# Mutating a nanobody against a DUF2750 domain-containing protein

The target was a DUF2750 domain-containing protein from Exiguobacterium.

Target sequence: MFGLSAETDNGWAYAPSIIETTDVLLFFSTPEGALACKAEEWEDYHLIELPLDLFVAGWLPNMADDGLLCGLDWSSDLKGMEYDPETVLETIEEAN

Starting nanobody, numbered sequentially along the chain: EVQLVESGGGLVQAGGSLRLSCVASGITSSLNQIAWYRQPPGNERDWVATILGGRRLYADSVKGRFTVSRDNAKNTLYLQMNSLEPEDTATYYCWDYTTNIWGQGTLVTVSS

Backbone model:
């Protein structure tokens, strides 16, 4: 799992939700997909490879607690589906 | 090459507090790839807390009691542990998950 990150607070690449008054944190299955979104406000962000264990145990439960949404494999124009973190967690657990 | 050195462990009474430090050296100028784990006696290592993308993330068992923080100038990740319980007894480790390097660990013992 990949993403773009800066060294600042709230430095994980995100977009405002079009559904709710919250943020959508962005995650990618490939480094190429993440780097394709690296432009403008995210040009100085770094590619981070995130172990699946930290995504499943760390990000998803904490995002659910904080009311954040998950964007998976968004296009380079920053369009894609917004998922509840609990739904993503259930999908990963069913596939295993 | 990456080296991680944990410190701050010790013996503390239940309800007490400790602050652990993880000093990173080598090419890890950002602490975005380092997580806290712990290994209770006779058990496997469990994730505790990390900072990812500037967000502080916690395992449910420690949320509200532990605080992870960092000082990038010192290449140090901290774990402030409050309201300690005997179940928190473990060796606490830093893990750099991109290089798969673990620190030596620091022992925390919480007495009832």
């Amino acid at each position: 799992m990949f993403g773009l990150s800066a060294e600042t607070d709230n430095g994980w690449a995100y977009a405002p939700s079009i559904i709710e008054t919250t943020d959508v944190l962005l995650f990618f299955s490939t480094p190429e997909g993440a780097l394709a979104c690296k432009a403008e406000e995210w040009e100085d962000y770094h590619l981070i490879e995130l172990p699946l264990d930290l995504f499943v145990a760390g990000w998803l439960p904490n995002m659910a607690d904080d009311g954040l949404l998950c964007g998976l494999d968004w296009s380079s124009d920053l369009k894609g589906m917004e998922y509840d973190p609990e739904t993503v967690l259930e999908t990963i657990e069913e596939a295993n | 090459e990456v080296q991680l050195v944990e410190s701050g462990g010790g013996l503390v009474q239940a309800g007490g507090s400790l602050r652990l430090s993880c000093v990173a050296s080598g090419i890890t100028s950002s602490l975005n790839q380092i997580a806290w784990y712990r290994q209770p006696p006779g058990n496997e290592r469990d994730w505790v807390a990390t900072i990812l993308g500037g967000r502080r993330l916690y395992a449910d068992s420690v949320k509200g009691r532990f605080t992870v923080s960092r000082d990038n100038a010192k290449n140090t990740l901290y774990l402030q542990m409050n309201s300690l319980e005997p179940e928190d007894t473990a060796t606490y480790y830093c893990w750099d998950y991109t290089t798969n390097i673990w620190g030596q660990g620091t022992l925390v013992t919480v007495s009832s």

All structures and outcomes here came from computed predictions, and none was measured.

## Step 1: arginine 55 to tryptophan

The binder's Arg55, in CDR2, lay against the target's Leu25 and Trp59. With tryptophan there, the predicted association was disfavored relative to the starting design. No reliable binding arrangement emerged, perhaps because the rigid double ring was hard to fit where a flexible chain had been.

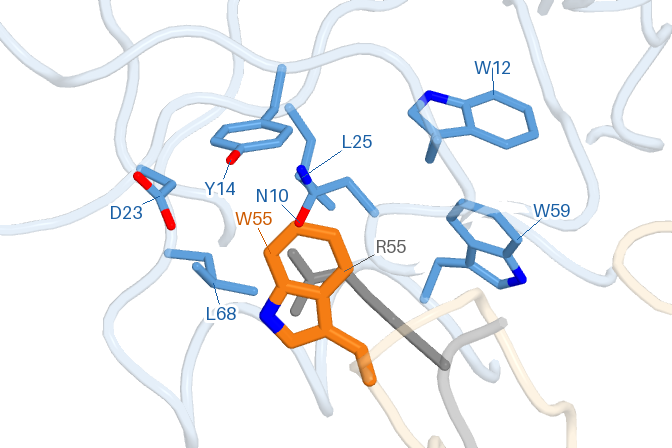
Arginine 55 to tryptophan near the target's Leu25 and Trp59, with the old side chain in gray, the new one in orange and target residues in blue. Throughout, dashed lines are the polar contacts of just the one model drawn; the text follows the consensus of the predictions, so the two can differ.

## Step 2: tyrosine 97 to phenylalanine

Tyr97, in the binder's CDR3, rested on the target's Pro51 and Leu54. Under this mutation, predicted affinity went up, and Phe97 was carried forward. The ring kept both contacts and also reached the target's Ile48. These neighbors are nonpolar, so removing the hydroxyl probably spared the cost of burying a polar group.

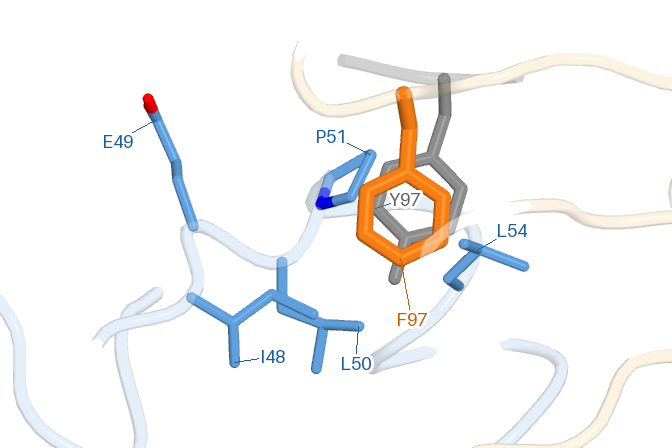
Tyrosine 97 to phenylalanine beside the target's Ile48, Pro51 and Leu54.

## Step 3: leucine 52 to tyrosine

The binder's Leu52, in CDR2, leaned on the target's Trp59. Predicted binding after the mutation was far weaker than for the best design so far. The model could not place the binder with confidence. A long ring with a polar tip may have fitted poorly on this hydrophobic surface.

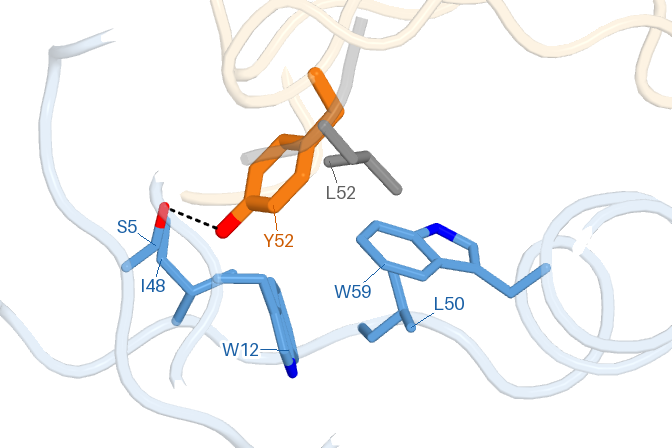
Leucine 52 to tyrosine near the target's Trp12, Leu50 and Trp59.

## Step 4: tyrosine 58 to phenylalanine

The binder's Tyr58, in CDR2, made a backbone hydrogen bond to the target's Asn62. The binder with phenylalanine was predicted to match the best design so far, and Tyr58 stayed. The bond survived, as expected for a contact that did not use the hydroxyl.

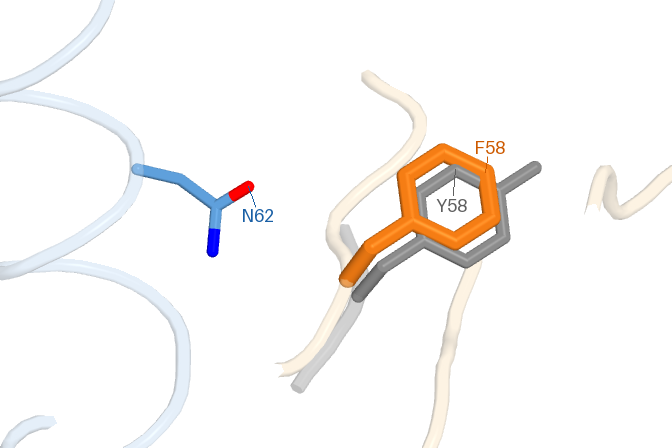
Tyrosine 58 to phenylalanine beside the target's Asn62.

## Step 5: phenylalanine 97 to isoleucine

The binder's Phe97 covered the target's Ile48, Pro51 and Leu54. With isoleucine, the modelled binder appeared to bind about as tightly, and Phe97 was retained. Ile97 touched only Leu54, but the binder's Leu31 and Gln33 picked up the target's His46 and Ile48, respectively, which may have compensated.

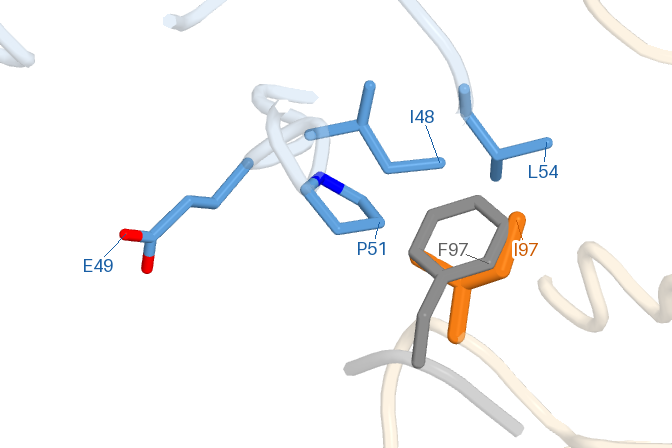
Phenylalanine 97 to isoleucine near the target's Ile48, Pro51 and Leu54.

## Step 6: glycine 54 to tyrosine

Gly54, in the binder's CDR2, only grazed the target's Ala6, Thr8 and Asp9. In a word, the prediction was worse. Tyr54 lay against Asp9 and bonded to it backbone to backbone, and the binder gained other contacts. However, its Tyr37 and Gly53 lost hydrogen bonds to the target's Asp53 and Gly11, and its Arg55 left Trp59. Making room for the ring probably shifted the binder.

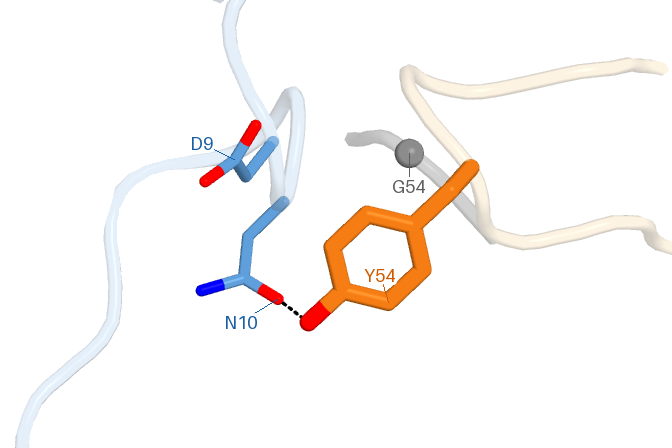
Glycine 54 to tyrosine by the target's Asp9 and Asn10, with the old binder overlaid on the new pose.

## Step 7: leucine 57 to glutamine

The binder's Leu57, in CDR2, sat against the target's Trp59 and Asn62. With glutamine, the predicted association was less favorable than for the best design so far. Gln57 kept both contacts and added a hydrogen bond to Trp59, while the binder's Tyr37 lost its bond to the target's Asp53. The new bond may not have repaid the loss of nonpolar surface.

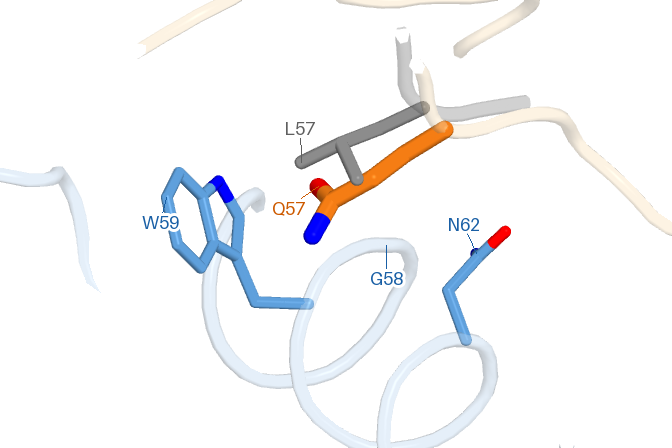
Leucine 57 to glutamine beside the target's Trp59 and Asn62.

## Step 8: glycine 54 to asparagine

The binder's Gly54 brushed the target loop at Ala6, Thr8 and Asp9. Under this mutation, predicted affinity fell sharply, and no dependable pose was found. Since tyrosine also fared poorly, this position probably needed glycine's small size or backbone freedom.

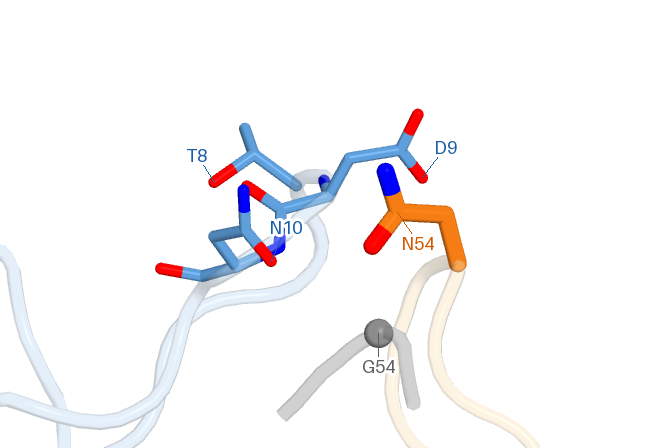
Glycine 54 to asparagine by the target's Thr8, Asp9 and Asn10, with the variant overlaid on the earlier design's pose.

## Step 9: arginine 55 to histidine

In the best design so far, the binder's Arg55 hydrogen-bonded to the target's Asn10 and touched Trp59. Predicted binding after the mutation was stronger, and His55 was carried forward. It kept the Trp59 contact. The binder's Leu31 and Asn32 gained hydrogen bonds to the target's Glu7 and Ser5, and its Arg70 settled against Glu7. A ring more compact than arginine or tryptophan may have let the binder seat more closely.

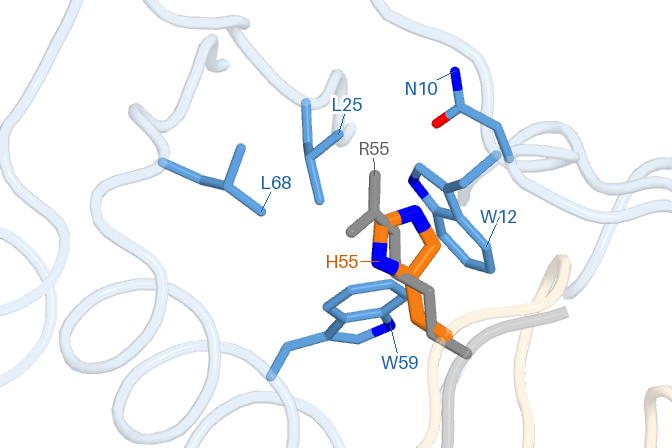
Arginine 55 to histidine near the target's Asn10, Trp12 and Trp59.

## Step 10: leucine 52 to methionine, glycine 53 to aspartate, tryptophan 95 to phenylalanine

The binder's Leu52 touched the target's Trp12 and Trp59, its Gly53 bonded backbone to backbone with Gly11, and its Trp95, in CDR3, lay on Pro51. The binder with all three mutations was predicted to fall far short of the best design so far. Its placement was uncertain. Aspartate beside an acidic target loop was a plausible cause, but no mutation was tested alone.

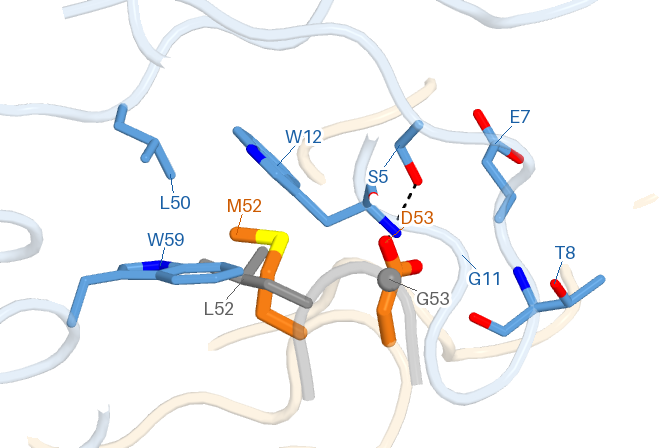
Glycine 53 to aspartate and leucine 52 to methionine near the target's Glu7, Gly11, Trp12 and Trp59.

## Step 11: asparagine 32 to histidine

Asn32, in the binder's CDR1, hydrogen-bonded to the target's Ser5 and touched Glu7. With histidine, the modelled binder appeared to hold on about as tightly, so Asn32 stayed. His32 lay against Ala6 and Glu7 and bonded to Glu7, while the binder's Arg70 lost its bond to that residue's backbone. Gains and losses seemingly balanced.

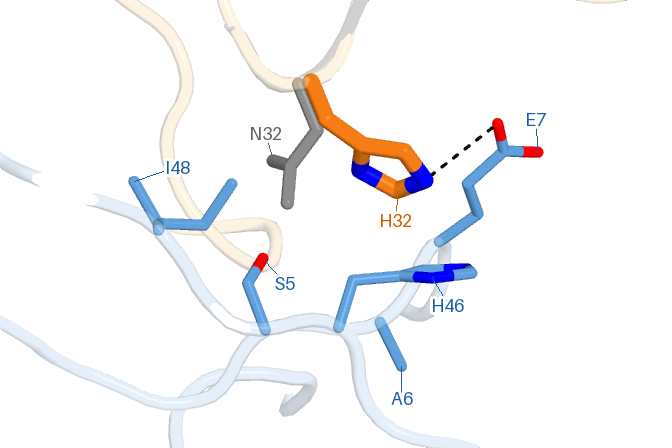
Asparagine 32 to histidine beside the target's Ser5, Ala6 and Glu7.

## Step 12: asparagine 32 to serine

The starting point was again the binder's Asn32, against the target's Ser5 and Glu7. The prediction, in a word, was neutral, and serine was not adopted. Ser32 hydrogen-bonded to Glu7, and the binder's Leu52 reached the target's Leu50. Polar side chains of several sizes could evidently find a partner on this edge.

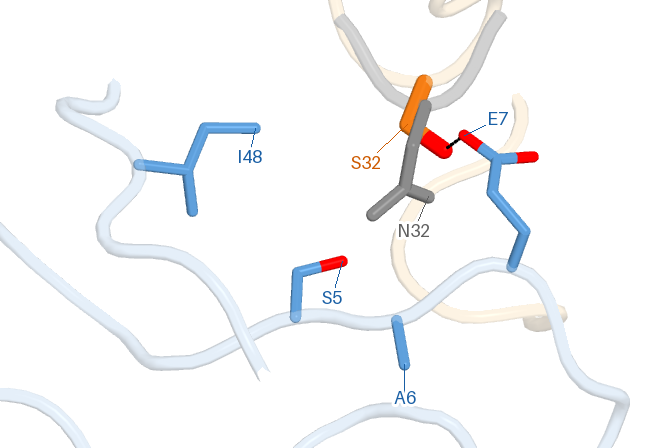
Asparagine 32 to serine beside the target's Ser5 and Glu7.

## Step 13: asparagine 32 to aspartate, leucine 52 to phenylalanine, histidine 55 to tryptophan

The binder's Asn32 met the target's Ser5 and Glu7, its Leu52 met Trp12 and Trp59, and its His55 met Trp59. For the triple mutant, the predicted association was strongly disfavored relative to the best design so far. Asp32 scarcely reached the target, Phe52 added the target's Leu50, and Trp55 traded Trp59 for Leu68. The binder's Arg70 lost its bond to the Glu7 backbone. Charge repulsion and crowding were both possible but could not be separated.

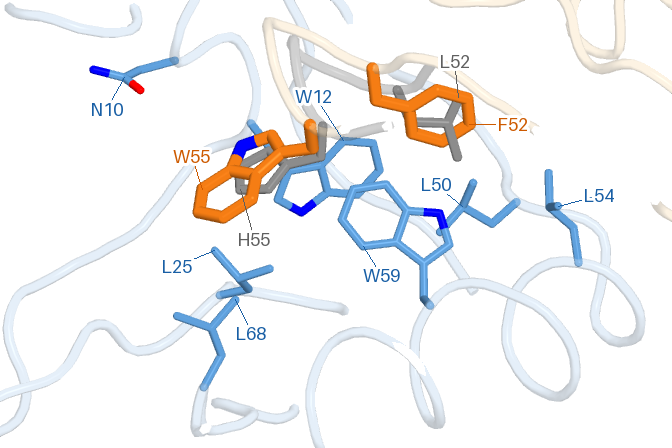
Leucine 52 to phenylalanine and histidine 55 to tryptophan near the target's Trp12, Leu50, Trp59 and Leu68.

## Step 14: glycine 53 to tyrosine

The binder's Gly53, in CDR2, shared a backbone hydrogen bond with the target's Gly11. Under this mutation, predicted affinity dropped steeply. The model offered no trustworthy complex. Two backbones this close probably left little room for a side chain, which would also fit step 10.

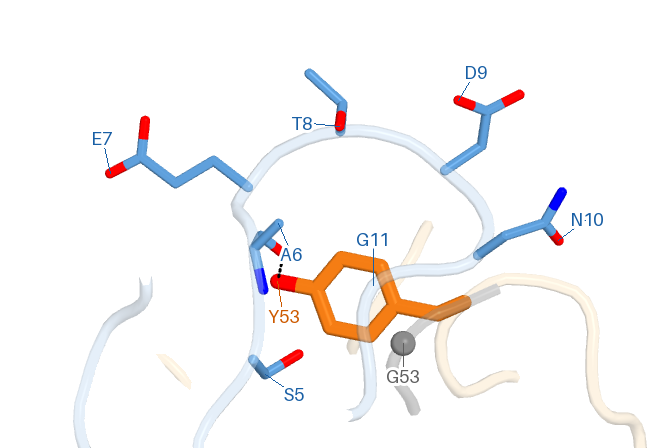
Glycine 53 to tyrosine beside the target's loop from Ser5 to Gly11.

## Step 15: serine 29 to glycine, leucine 57 to tryptophan, tryptophan 95 to threonine

The binder's Ser29, in CDR1, had no stable target contact. Its Leu57 lay on the target's Gly58, Trp59 and Asn62, and its Trp95 on Pro51. Predicted binding after these mutations was stronger, and all three were carried forward.

Trp57 spread over the target's Trp59, Asn62 and Met63 and hydrogen-bonded to Asp66. Gly29 just brushed the target's His46, and Thr95 made no lasting contact. The binder's Asn32 gained bonds to the backbone of the target's Ala6 and Gly11, while its Gly53 lost the Gly11 bond. Tryptophan's broad face and ring NH seemed to suit this helix, but the step did not show which mutation was responsible.

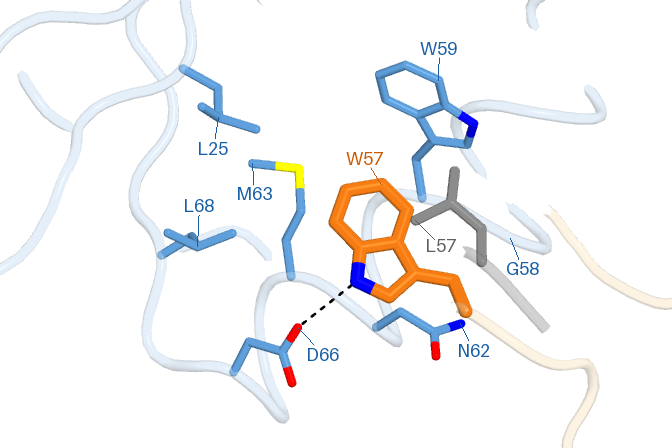
Leucine 57 to tryptophan against the target's Trp59, Asn62, Met63 and Asp66.

## Step 16: leucine 31 to alanine

Leu31, in the binder's CDR1, made only glancing contact with the target's Glu7. The binder with alanine was predicted to underperform the best design so far by a wide margin. Ala31 touched Glu7 just as lightly, but the binder's Ser30, Asn32 and Gly54 lost hydrogen bonds to the target's Glu7, Ser5 and Asp9, respectively. Leucine may have supported the loops in this particular design.

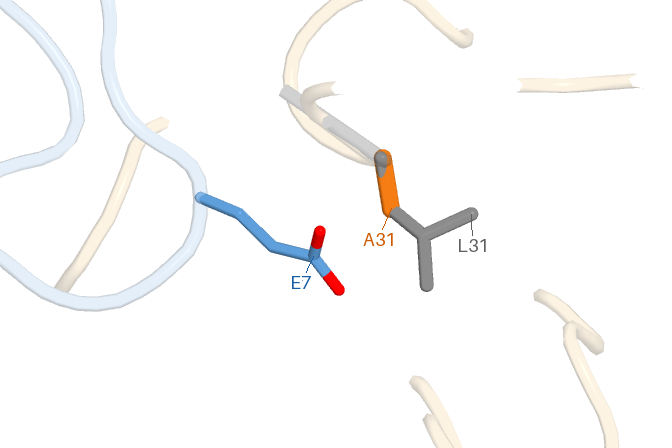
Leucine 31 to alanine near the target's Glu7.

## Step 17: asparagine 32 to aspartate

The binder's Asn32 now hydrogen-bonded to the target's Ser5 and to the backbone of Ala6 and Gly11. With aspartate, the modelled binder appeared to bind far less tightly. Only the Ser5 bond remained at this position, and the binder's Ser30 and His55 lost bonds to the target's Glu7 and Asn10. Aspartate lacks the amide hydrogen donor and brings a negative charge near Glu7, both probably costly in this arrangement.

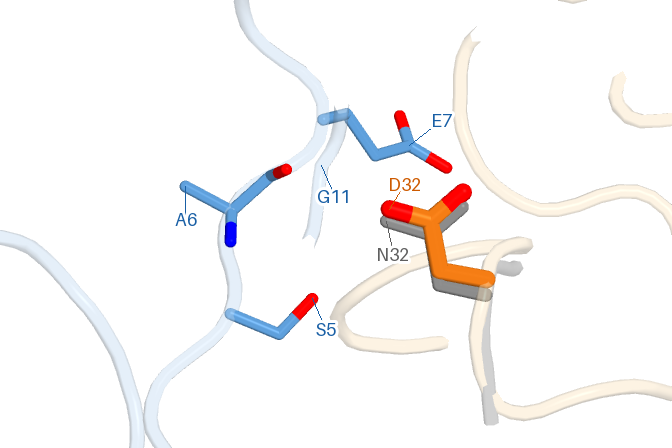
Asparagine 32 to aspartate beside the target's Ser5, Ala6, Glu7 and Gly11.

## Step 18: leucine 31 to alanine, asparagine 32 to aspartate, tryptophan 57 to leucine

The binder's Leu31 grazed the target's Glu7, its Asn32 bonded to Ser5, Ala6 and Gly11, and its Trp57 spanned Trp59, Asn62, Met63 and Asp66. In a word, the prediction was neutral, and the best design so far was kept.

Ala31 made a backbone bond to Glu7, Asp32 held Ser5, and Leu57 kept only Trp59 and Asn62. The binder's Ser30, Tyr37 and Trp47 found the target's His46, Asp53 and Ala57. The contacts did not clearly explain why two individually damaging mutations were tolerated here, though the binder may have settled differently with leucine at 57.

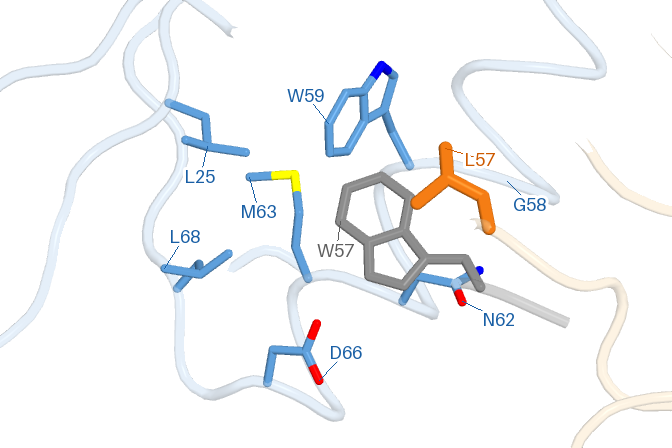
Tryptophan 57 to leucine near the target's Trp59, Asn62, Met63 and Asp66.

## Step 19: threonine 95 to tryptophan

The binder's Thr95 had no persistent contact with the target. With tryptophan restored, the predicted association was heavily disfavored relative to the best design so far. No convincing pose remained. Earlier designs had accommodated Trp95, so its bulk may have become a problem only alongside Gly29 and Trp57.

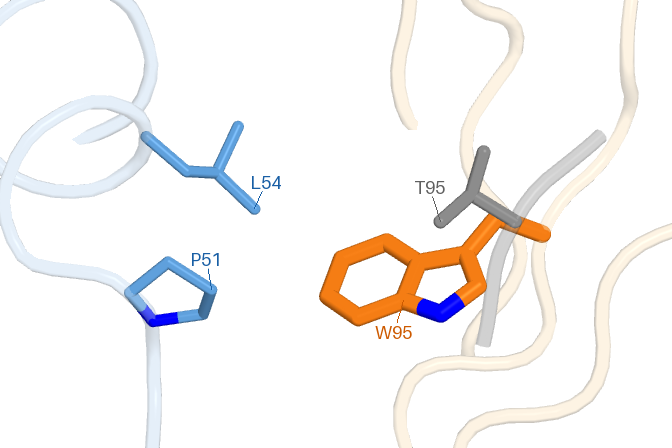
Threonine 95 to tryptophan near the target's Pro51 and Leu54.

## What the predictions favored against this target

The best design overall came from step 15 and carried Gly29, His55, Trp57, Thr95 and Phe97. It was predicted to bind far better than the start, with moderate confidence in the interface.

Final sequence: EVQLVESGGGLVQAGGSLRLSCVASGITGSLNQIAWYRQPPGNERDWVATILGGHRWYADSVKGRFTVSRDNAKNTLYLQMNSLEPEDTATYYCTDFTTNIWGQGTLVTVSS

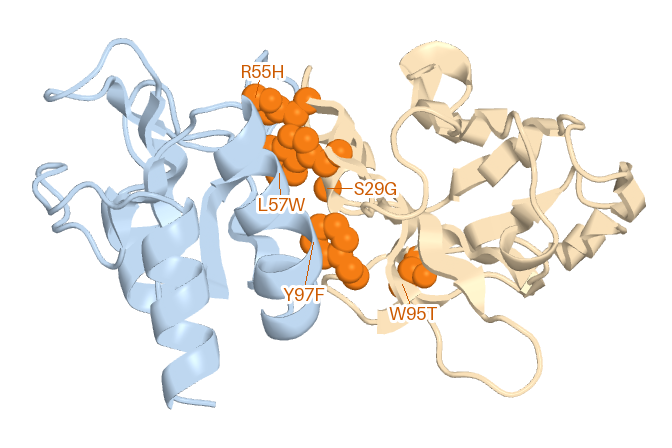
The whole final complex, with the target in pale blue, the binder in pale orange and side chains that differ from the start as orange spheres.

The predictions favored nonpolar side chains on the target's hydrophobic surfaces. The binder's Phe97 covered Leu50, Pro51 and Leu54, and isoleucine did about as well at that position. Its Leu52 met Trp12 and Trp59, and its framework Trp47 lay on Leu54 and Gly58. At binder position 57, tryptophan or leucine suited the helix around Trp59, whereas glutamine did less well.

Along the target's loop from Ser5 to Gly11, the predictions favored compact hydrogen-bonding residues: the binder's Ser30, Asn32 and His55, with glycines at 53 and 54 allowing a close approach. The binder's framework Arg70 and Lys63 formed salt bridges with the target's Glu7 and Asp65, though neither was mutated.

The predictions argued against replacing the binder's Gly53 or Gly54, and against tyrosine at 52 or tryptophan at 55. In the final design they also disfavored alanine at 31, aspartate at 32 and tryptophan at 95 as single mutations, although each was tolerated in another combination.